The target is the plasmid stabilization system protein of Acidicapsa dinghuensis.

Target sequence: MRIRWLRQALRTLDEEATYIAADDKTAARLVVGRILEAVERLSEQPGAGRPGRVPGTRELVVRNTRYILPYRVRGDTIEILRVFHASRRPPKRW

Starting nanobody, numbered sequentially along the chain: DVQLVESGGGLVQAGGSLRVSCAASGRTSSIIAMGWFRQAPGKEREFVAAIYWSWDVTYYADSVKGRFTISRDSAKNTVYLQMNSLKPEDTAVYYCAAFLTPSVLSVTEDDEDAYWGQGTQVTVSS

Predicted complex (target, then binder):
Amino acid sequence: MRIRWLRQALRTLDEEATYIAADDKTAARLVVGRILEAVERLSEQPGAGRPGRVPGTRELVVRNTRYILPYRVRGDTIEILRVFHASRRPPKRW
Amino acid sequence: DVQLVESGGGLVQAGGSLRVSCAASGRTSSIIAMGWFRQAPGKEREFVAAIYWSWDVTYYADSVKGRFTISRDSAKNTVYLQMNSLKPEDTAVYYCAAFLTPSVLSVTEDDEDAYWGQGTQVTVSS
């Protein structure tokens, strides 16, 4: 399936990577790499995530990180909505 | 739009080394990643390596890990692929690609999120 990163998803990826890099640049690169790899595998298995906490969405847990990827499937496209820290309360909508 | 110019292909003996490069021009400010794909005769195009601009994250296909190194010169919008310990199986046309998305492996040749070069031939003789 095709992957589309929404603009806010790209922003949150960069913001989270920058936050980690302030303490540990190597850790930031590893986390970014794990997130990108998880999204690539999602293109092969769009149902791999769980039903999301926000209605109409799913959530993919990124292994070996504290991040989840809220996403939705629209036609032949998987839309990545955010890069979101798992401990935060989700908004009413993404 | 983005234009890509590859260079550095050629003929090399097995065990040898070769460096290919790709320069991007045009509207380059939106490029998120650049990379290399290859296609041997009668085979599908396959991923080789990619590098992401903002985080210096690199990816390699398993078949080239430890032998190939992707790097960049952000001042020139140029990506390089250093190919060491070359094998006859590495013989292919090598295509440079520029991506407006971080999900480079899911992009198709017709995708508007990707720009492709014309390719450069790498031939590894036994």

Nothing here is measured: the structures and the effects on binding alike are computed predictions.

The first step pairs Ser54Arg with Thr108Ser, and the variant shows a gain in predicted affinity. In the binder's CDR2, Ser54 only grazes target Asp14, whereas the longer, positively charged arginine lies against it and forms a salt bridge. Binder Trp55 gives up its hydrogen bond to the same aspartate. Position 108 in CDR3 has no lasting contact before or after, so the new charge pair is the likelier cause, although it is not tested alone. This variant becomes the template, the best design so far, on which further swaps are made.

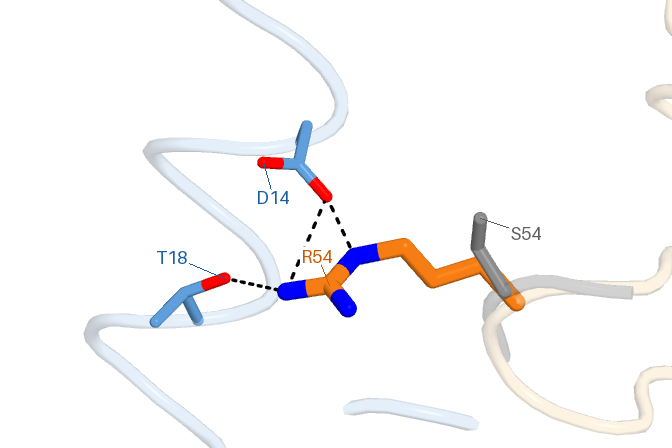
Ser54Arg beside target Asp14 and Thr18, with the old side chain in gray, the new one in orange and target residues in blue. The close-ups each come from a single predicted structure, whose polar contacts are dashed; only those that persist from model to model count as bonds in the text.

Per the model, Tyr52Phe, Tyr59Trp, Leu105Arg and Ser106Leu together probably lower affinity sharply. Both new aromatic rings still reach target Leu36, but the binder shifts and CDR3 loosens. Arg105 loses the packing and backbone hydrogen bond that leucine makes with target Glu40, binder Val104 loses its own bond there, and Leu106 only brushes target Ile3. Binder Ile32 also leaves target Leu10. These lost contacts plausibly explain the drop, and the template stands.

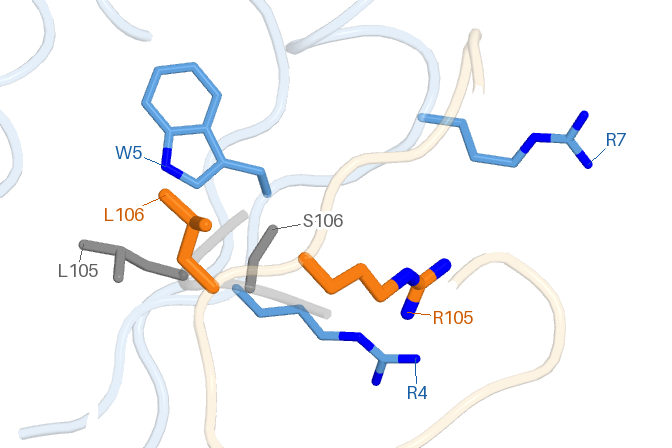
Ser106Leu and Leu105Arg near target Arg4, Trp5 and Arg7, with the old binder laid onto the new pose.

Thr101Asn with Val104Lys appears highly detrimental to predicted binding. In the template, Thr101 lightly touches target Trp5, and the backbone of Val104 bonds to target Glu40. The variant cannot be placed on the target with confidence, so no new contacts explain the result or single out either swap. The pair is set aside.

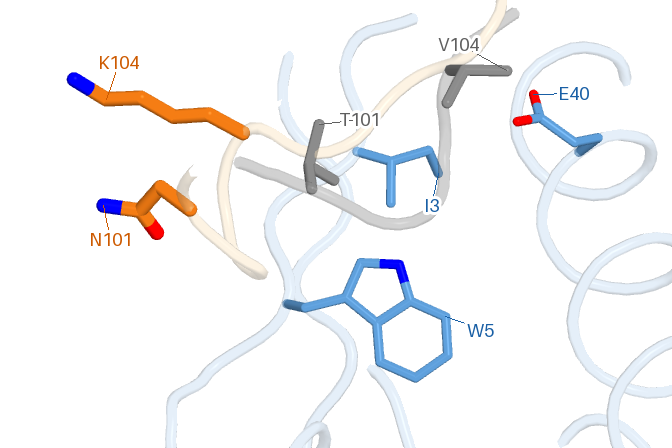
Val104Lys and Thr101Asn laid onto the template's pose, near target Ile3, Trp5 and Glu40.

Combining Asp56Tyr, Ser103Asp, Leu105Asp and Asp111Glu probably impairs binding severely, by the model's estimate. No reliable arrangement of the complex emerges. In the template, Ser103 hydrogen-bonds to target Trp5 and Leu105 rests on target Glu40. Aspartates at these positions would bring negative charge toward a partly nonpolar surface and an acidic side chain, which may be the difficulty. The template is unchanged.

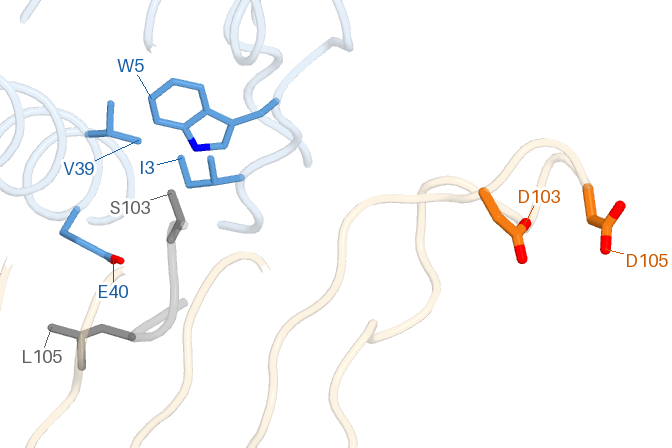
Ser103Asp and Leu105Asp laid onto the template's pose, near target Ile3, Trp5, Val39 and Glu40.

For this binder, Ile32Leu with Asp56Tyr is predicted to be roughly binding-neutral. Leucine in CDR1 covers target Leu10 as isoleucine does, exchanging one aliphatic contact for another. Tyr56, like the aspartate it replaces, scarcely meets target Arg29, so its very different chemistry has little to act on. Neither swap is kept.

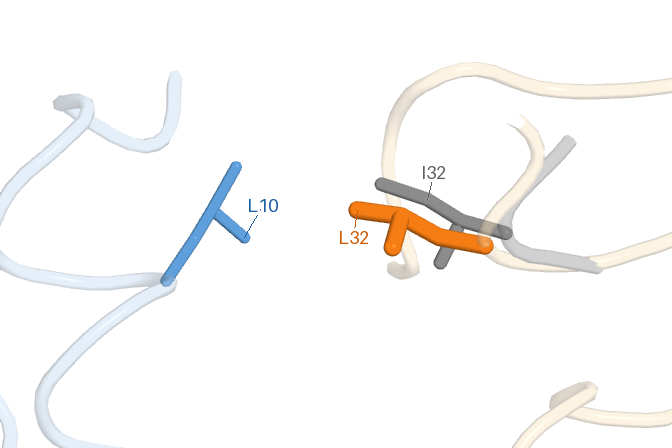
Ile32Leu beside target Leu10.

The variant carrying Tyr52Val and Thr101Ser, modelled against the target, shows essentially no change in affinity. Tyr52 spans target Val32 and Leu36, while the shorter valine reaches only Leu36. Ser101 remains at the fringe of target Trp5. Elsewhere, binder Ser106 gains hydrogen bonds to target Glu40 and Ser43, which may offset the lost packing. The template stays as it is.

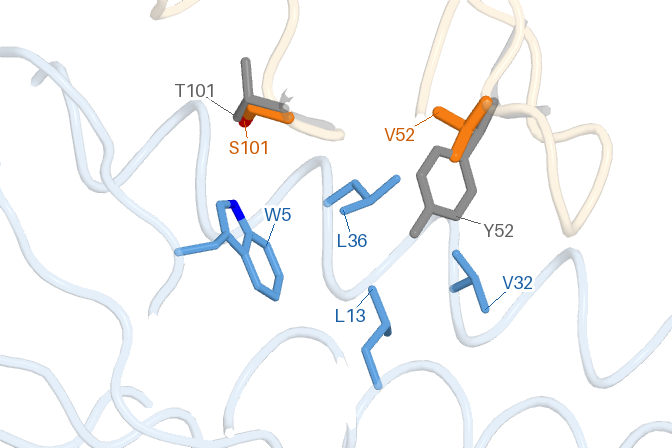
Tyr52Val and Thr101Ser with target Trp5, Leu13, Val32 and Leu36.

Per the model, Trp55Gln, Tyr59Leu, Thr101Met and Leu105His probably lower affinity by a wide margin. The template's Trp55 lays its broad ring across Asp14, Ala17 and Val32 of the target, and its Tyr59 and Leu105 cover target Leu36 and Glu40. Glutamine would offer much less nonpolar surface than tryptophan, but with four swaps and no dependable placement of the variant, the cause remains open. None is retained.

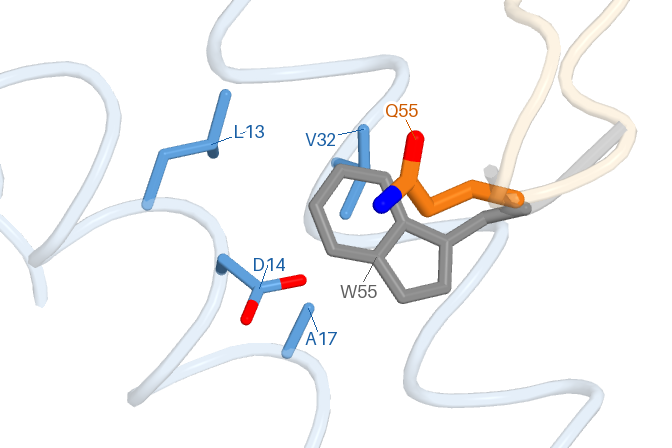
Trp55Gln laid onto the template's pose, near target Leu13, Asp14, Ala17 and Val32.

Tyr52Trp with Pro102Lys appears strongly detrimental to binding in the model, which finds no convincing way to seat the variant. Binder Pro102 normally nestles among target Trp5, Leu10 and Leu36. A long, charged lysine seems poorly suited to that hydrophobic patch, and a larger ring at binder position 52, also next to target Leu36, could add crowding. Both swaps are dropped.

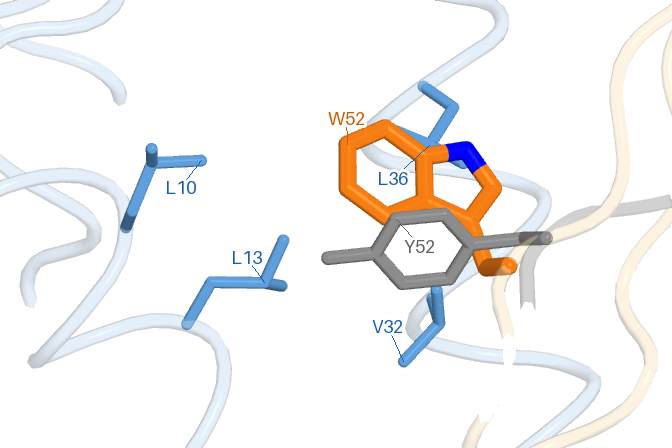
Tyr52Trp among target Leu10, Leu13, Val32 and Leu36.

Together, Ile32Tyr, Arg54Ser, Ser103Gly and Leu105Ile probably impair binding greatly, according to the prediction. Returning position 54 to serine removes the charge that pairs with target Asp14, and glycine at 103 removes a side chain lying by target Ile3 and Trp5. Either could matter, but the variant's position is too uncertain for its contacts to be read. The template is retained.

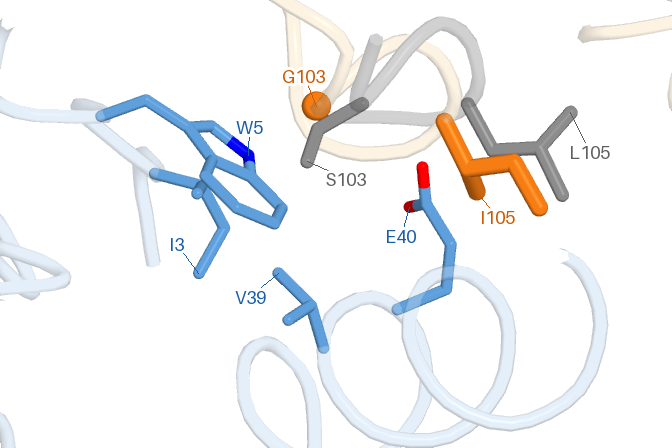
Ser103Gly and Leu105Ile with target Ile3, Trp5, Val39 and Glu40.

For this binder, Ile32Tyr with Pro102Ala is about neutral for computed binding. Alanine keeps proline's contact with target Trp5 but no longer reaches Leu10 or Leu36. Tyr32 holds target Leu10 and extends to Asp14, perhaps making up the difference. A small nonpolar residue thus seems tolerable at 102, and tyrosine at 32 is unlikely to be the sole cause of the previous step's loss. Neither swap is carried forward.

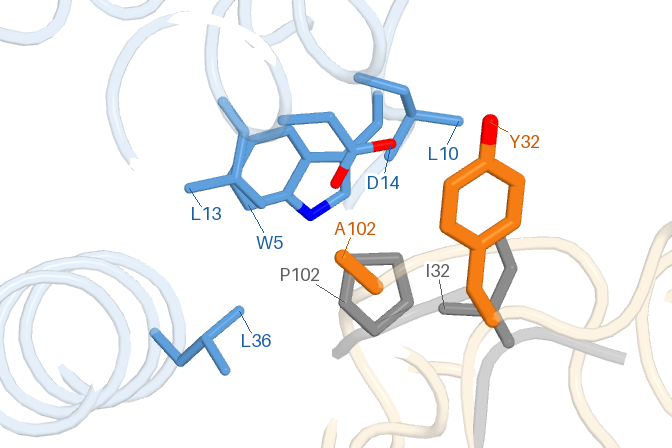
Pro102Ala and Ile32Tyr with target Trp5, Leu10, Leu13, Asp14 and Leu36.

The variant with Pro102Phe, Ser103Arg, Val104Ile and Ser106Asn, assessed against the target, shows a large loss in predicted affinity. All four swaps enlarge side chains in the stretch of CDR3 that fits against target Ile3, Trp5, Leu10, Leu36 and Glu40. Crowding is a reasonable inference, though there is no trustworthy model of the complex to confirm it. The template stands.

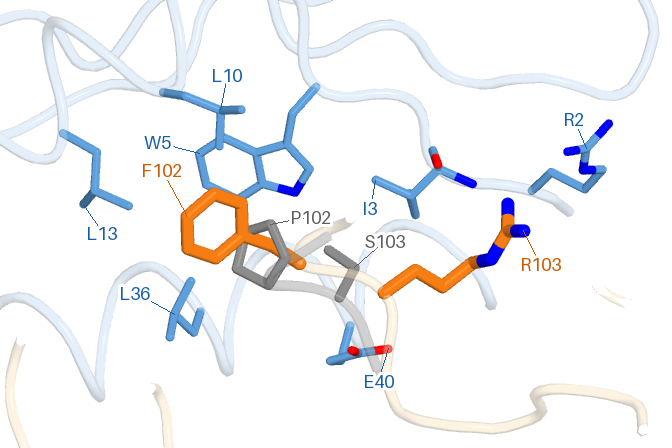
Pro102Phe and Ser103Arg laid onto the template's pose, near target Ile3, Trp5, Leu10 and Leu36.

Per the model, Ile32His, Ala33Ser, Thr58Pro and Thr101Asn probably boost affinity for the target. Where Thr101 merely skims target Trp5, the amide of Asn101 hydrogen-bonds to the backbone of target Ile3. His32 stays on target Leu10, Ser33 has no persistent contact, and Pro58 just reaches target Arg29. Binder Trp55 regains its bond to target Asp14, while binder Pro102 leaves target Leu36. The added hydrogen bonds may account for the gain, though no swap is isolated. Asn101, earlier part of a losing pair, is evidently acceptable in this company. All four swaps join the template.

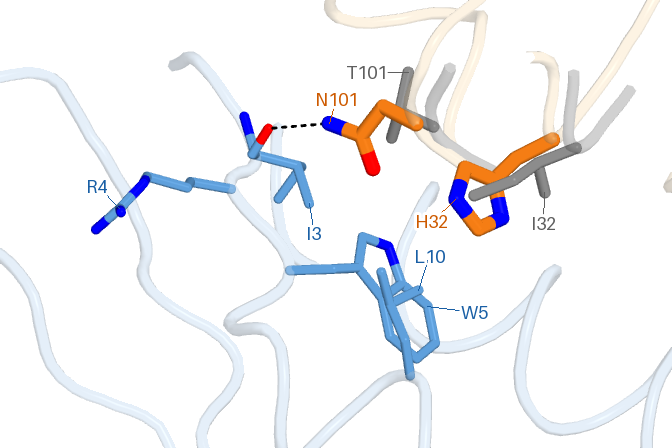
Thr101Asn and Ile32His with target Ile3, Arg4, Trp5 and Leu10.

Tyr52Leu with Val57Met appears very detrimental to modelled binding. In this template Tyr52 touches target Leu13, Val32 and Leu36, and leucine keeps only Leu36. Met57 adds target Gly33 to its contacts, but binder Trp55 trades target Ala21 and Val32 for Asp14, and binder Val104 loses its bond to target Glu40. Since valine at 52 is tolerated on the earlier template, the missing ring is an incomplete explanation, and disturbed packing around Trp55 may contribute. Neither swap is kept.

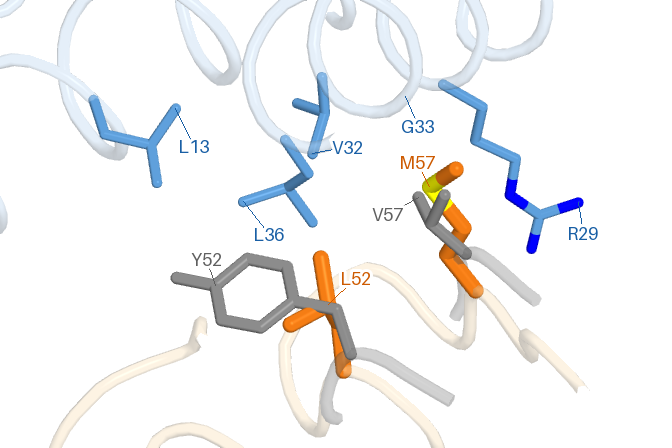
Val57Met and Tyr52Leu with target Leu13, Arg29, Val32, Gly33 and Leu36.

The set Tyr52Ser, Asp56Pro, Ser103Asp and Ser106Ile is expected to impair binding heavily. The template's Asp56 now makes a salt bridge and a backbone hydrogen bond with target Arg29, and its Ser106 bonds to the backbone of target Ile3. Proline lacks the charge and isoleucine the hydroxyl, while serine at 52 offers little hydrophobic cover. The variant has no well-defined placement, so these remain candidate causes, and the template is unchanged.

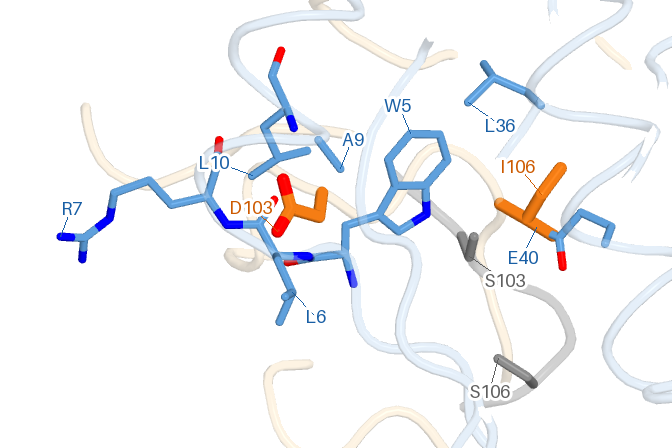
Ser106Ile and Ser103Asp laid onto the template's pose, near target Trp5, Leu6, Arg7, Leu10 and Glu40.

For this binder, Val104Tyr with Leu105Lys hinders predicted binding. Tyr104 keeps the backbone bond to target Glu40 and adds packing there. Lys105 also lies against Glu40, but it loses leucine's backbone bond and forms no salt bridge despite the opposite charges. Binder Asp111 meanwhile loses its salt bridge with target Arg2. The polar losses seem to outweigh the added packing, and the swaps are discarded.

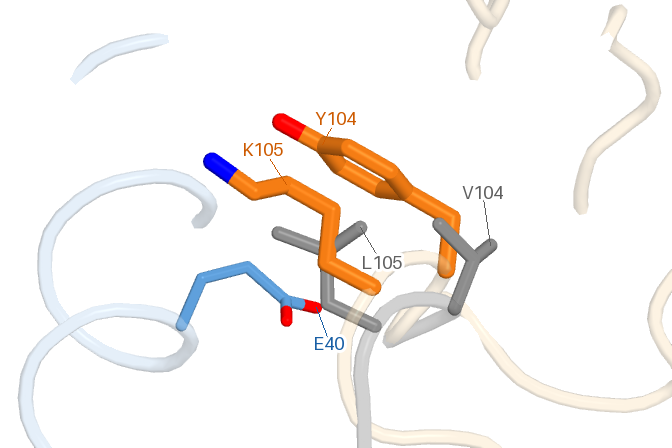
Leu105Lys and Val104Tyr beside target Glu40.

The variant with Arg54Leu and Ser103Trp, modelled against the target, shows a steep loss in affinity. Leu54 still touches target Asp14 but cannot pair with its charge. Trp103 spreads over target Trp5, Leu6, Arg7 and Leu10 and makes a backbone bond with Trp5, yet binder Val104 and Leu105 both let go of target Glu40. A broader contact at one position apparently fails to repay polar interactions lost in two loops. The template stays.

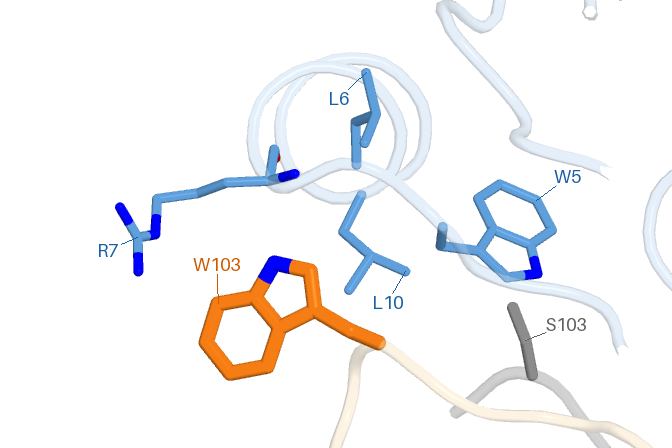
Ser103Trp near target Trp5, Leu6, Arg7 and Leu10, with the old binder laid onto the new pose.

Per the model, Ser29Phe with Val104Lys probably boosts affinity. Neither new side chain explains this directly: binder position 29 has no stable contact before or after, and Lys104 gives up the backbone bond to target Glu40 and only grazes target Arg7. Instead, the whole binder settles differently. Its framework Phe47 now covers target Glu40, and its Tyr52 hydrogen-bonds to target Asp14. Binder Trp55, Pro102 and Ser103 lose their respective contacts with target Val32, Trp5 and Ile3, and binder Glu46 nears the like charge of target Glu44. Val104Lys belongs to a losing pair on an earlier template, so its effect seems to depend on context. Both swaps enter the template.

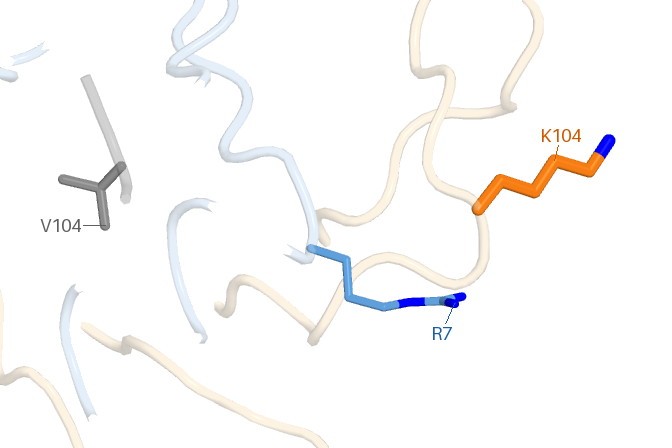
Val104Lys near target Arg7, with the old binder laid onto the new pose.

Tyr59Arg with Leu105Lys appears severely detrimental to predicted binding. Tyr59 lies along target Leu36, Glu37 and Glu40; arginine gains a salt bridge to Glu40 but keeps only the packing against Leu36. Where Leu105 rests on target Arg7, lysine makes a backbone bond to it and touches target Leu6, but brings its positive charge near target Arg72. The binder moves again, and its Phe47 leaves target Glu40. Lost aromatic packing and charge repulsion are plausible causes, and neither swap is kept.

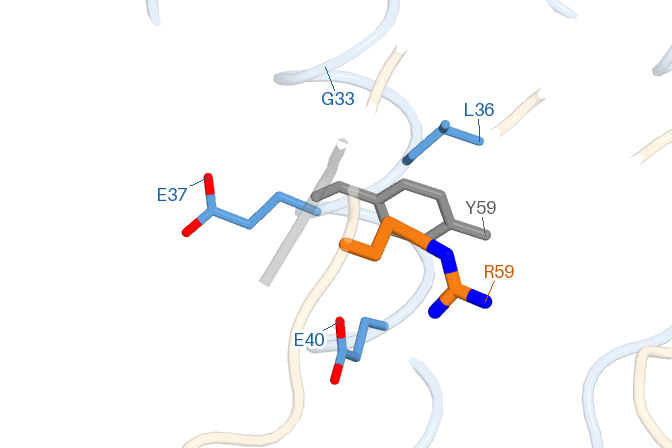
Tyr59Arg with target Gly33, Leu36, Glu37 and Glu40.

The best design overall carries Ser29Phe, Ile32His, Ala33Ser, Ser54Arg, Thr58Pro, Thr101Asn, Val104Lys and Thr108Ser. It is predicted to bind far better than the starting nanobody, and its interface is modelled with confidence.

Final sequence: DVQLVESGGGLVQAGGSLRVSCAASGRTFSIHSMGWFRQAPGKEREFVAAIYWRWDVPYYADSVKGRFTISRDSAKNTVYLQMNSLKPEDTAVYYCAAFLNPSKLSVSEDDEDAYWGQGTQVTVSS

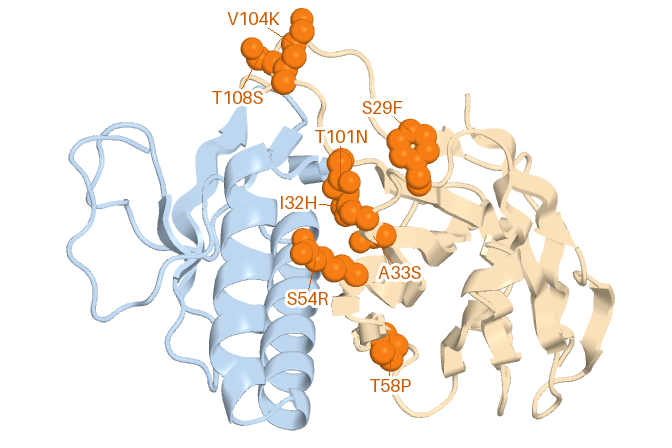
The whole final complex, with the target in pale blue, the binder in pale orange and side chains that differ from the start as orange spheres.

Against this target, the predictions favor a CDR2 that combines aromatic packing with a well-placed positive charge. Binder Arg54 pairs with target Asp14, while Tyr52, Trp55, Val57 and Tyr59 cover the target's helices around Leu13, Ala17, Val32 and Leu36. Binder position 32 accepts several sizeable side chains against target Leu10. In the final arrangement the framework contributes too, with Phe47 on target Glu40, and Asp62 and Lys65 paired with target Arg41 and Glu37.

In CDR3, the predictions favor a compact nonpolar residue at 102, serine at 103 and leucine at 105, all of which finish against target Arg7. Binder Val107 adds packing, and the acidic Glu112 and Asp113 meet target Arg2 and Arg4. Bulk or charge at 102, loss of the arginine at 54, and replacement of Trp55, Tyr59, Ser103 or Leu105 are best avoided. Each occurs only in variants predicted to bind worse, though always alongside other swaps, so its individual cost is uncertain.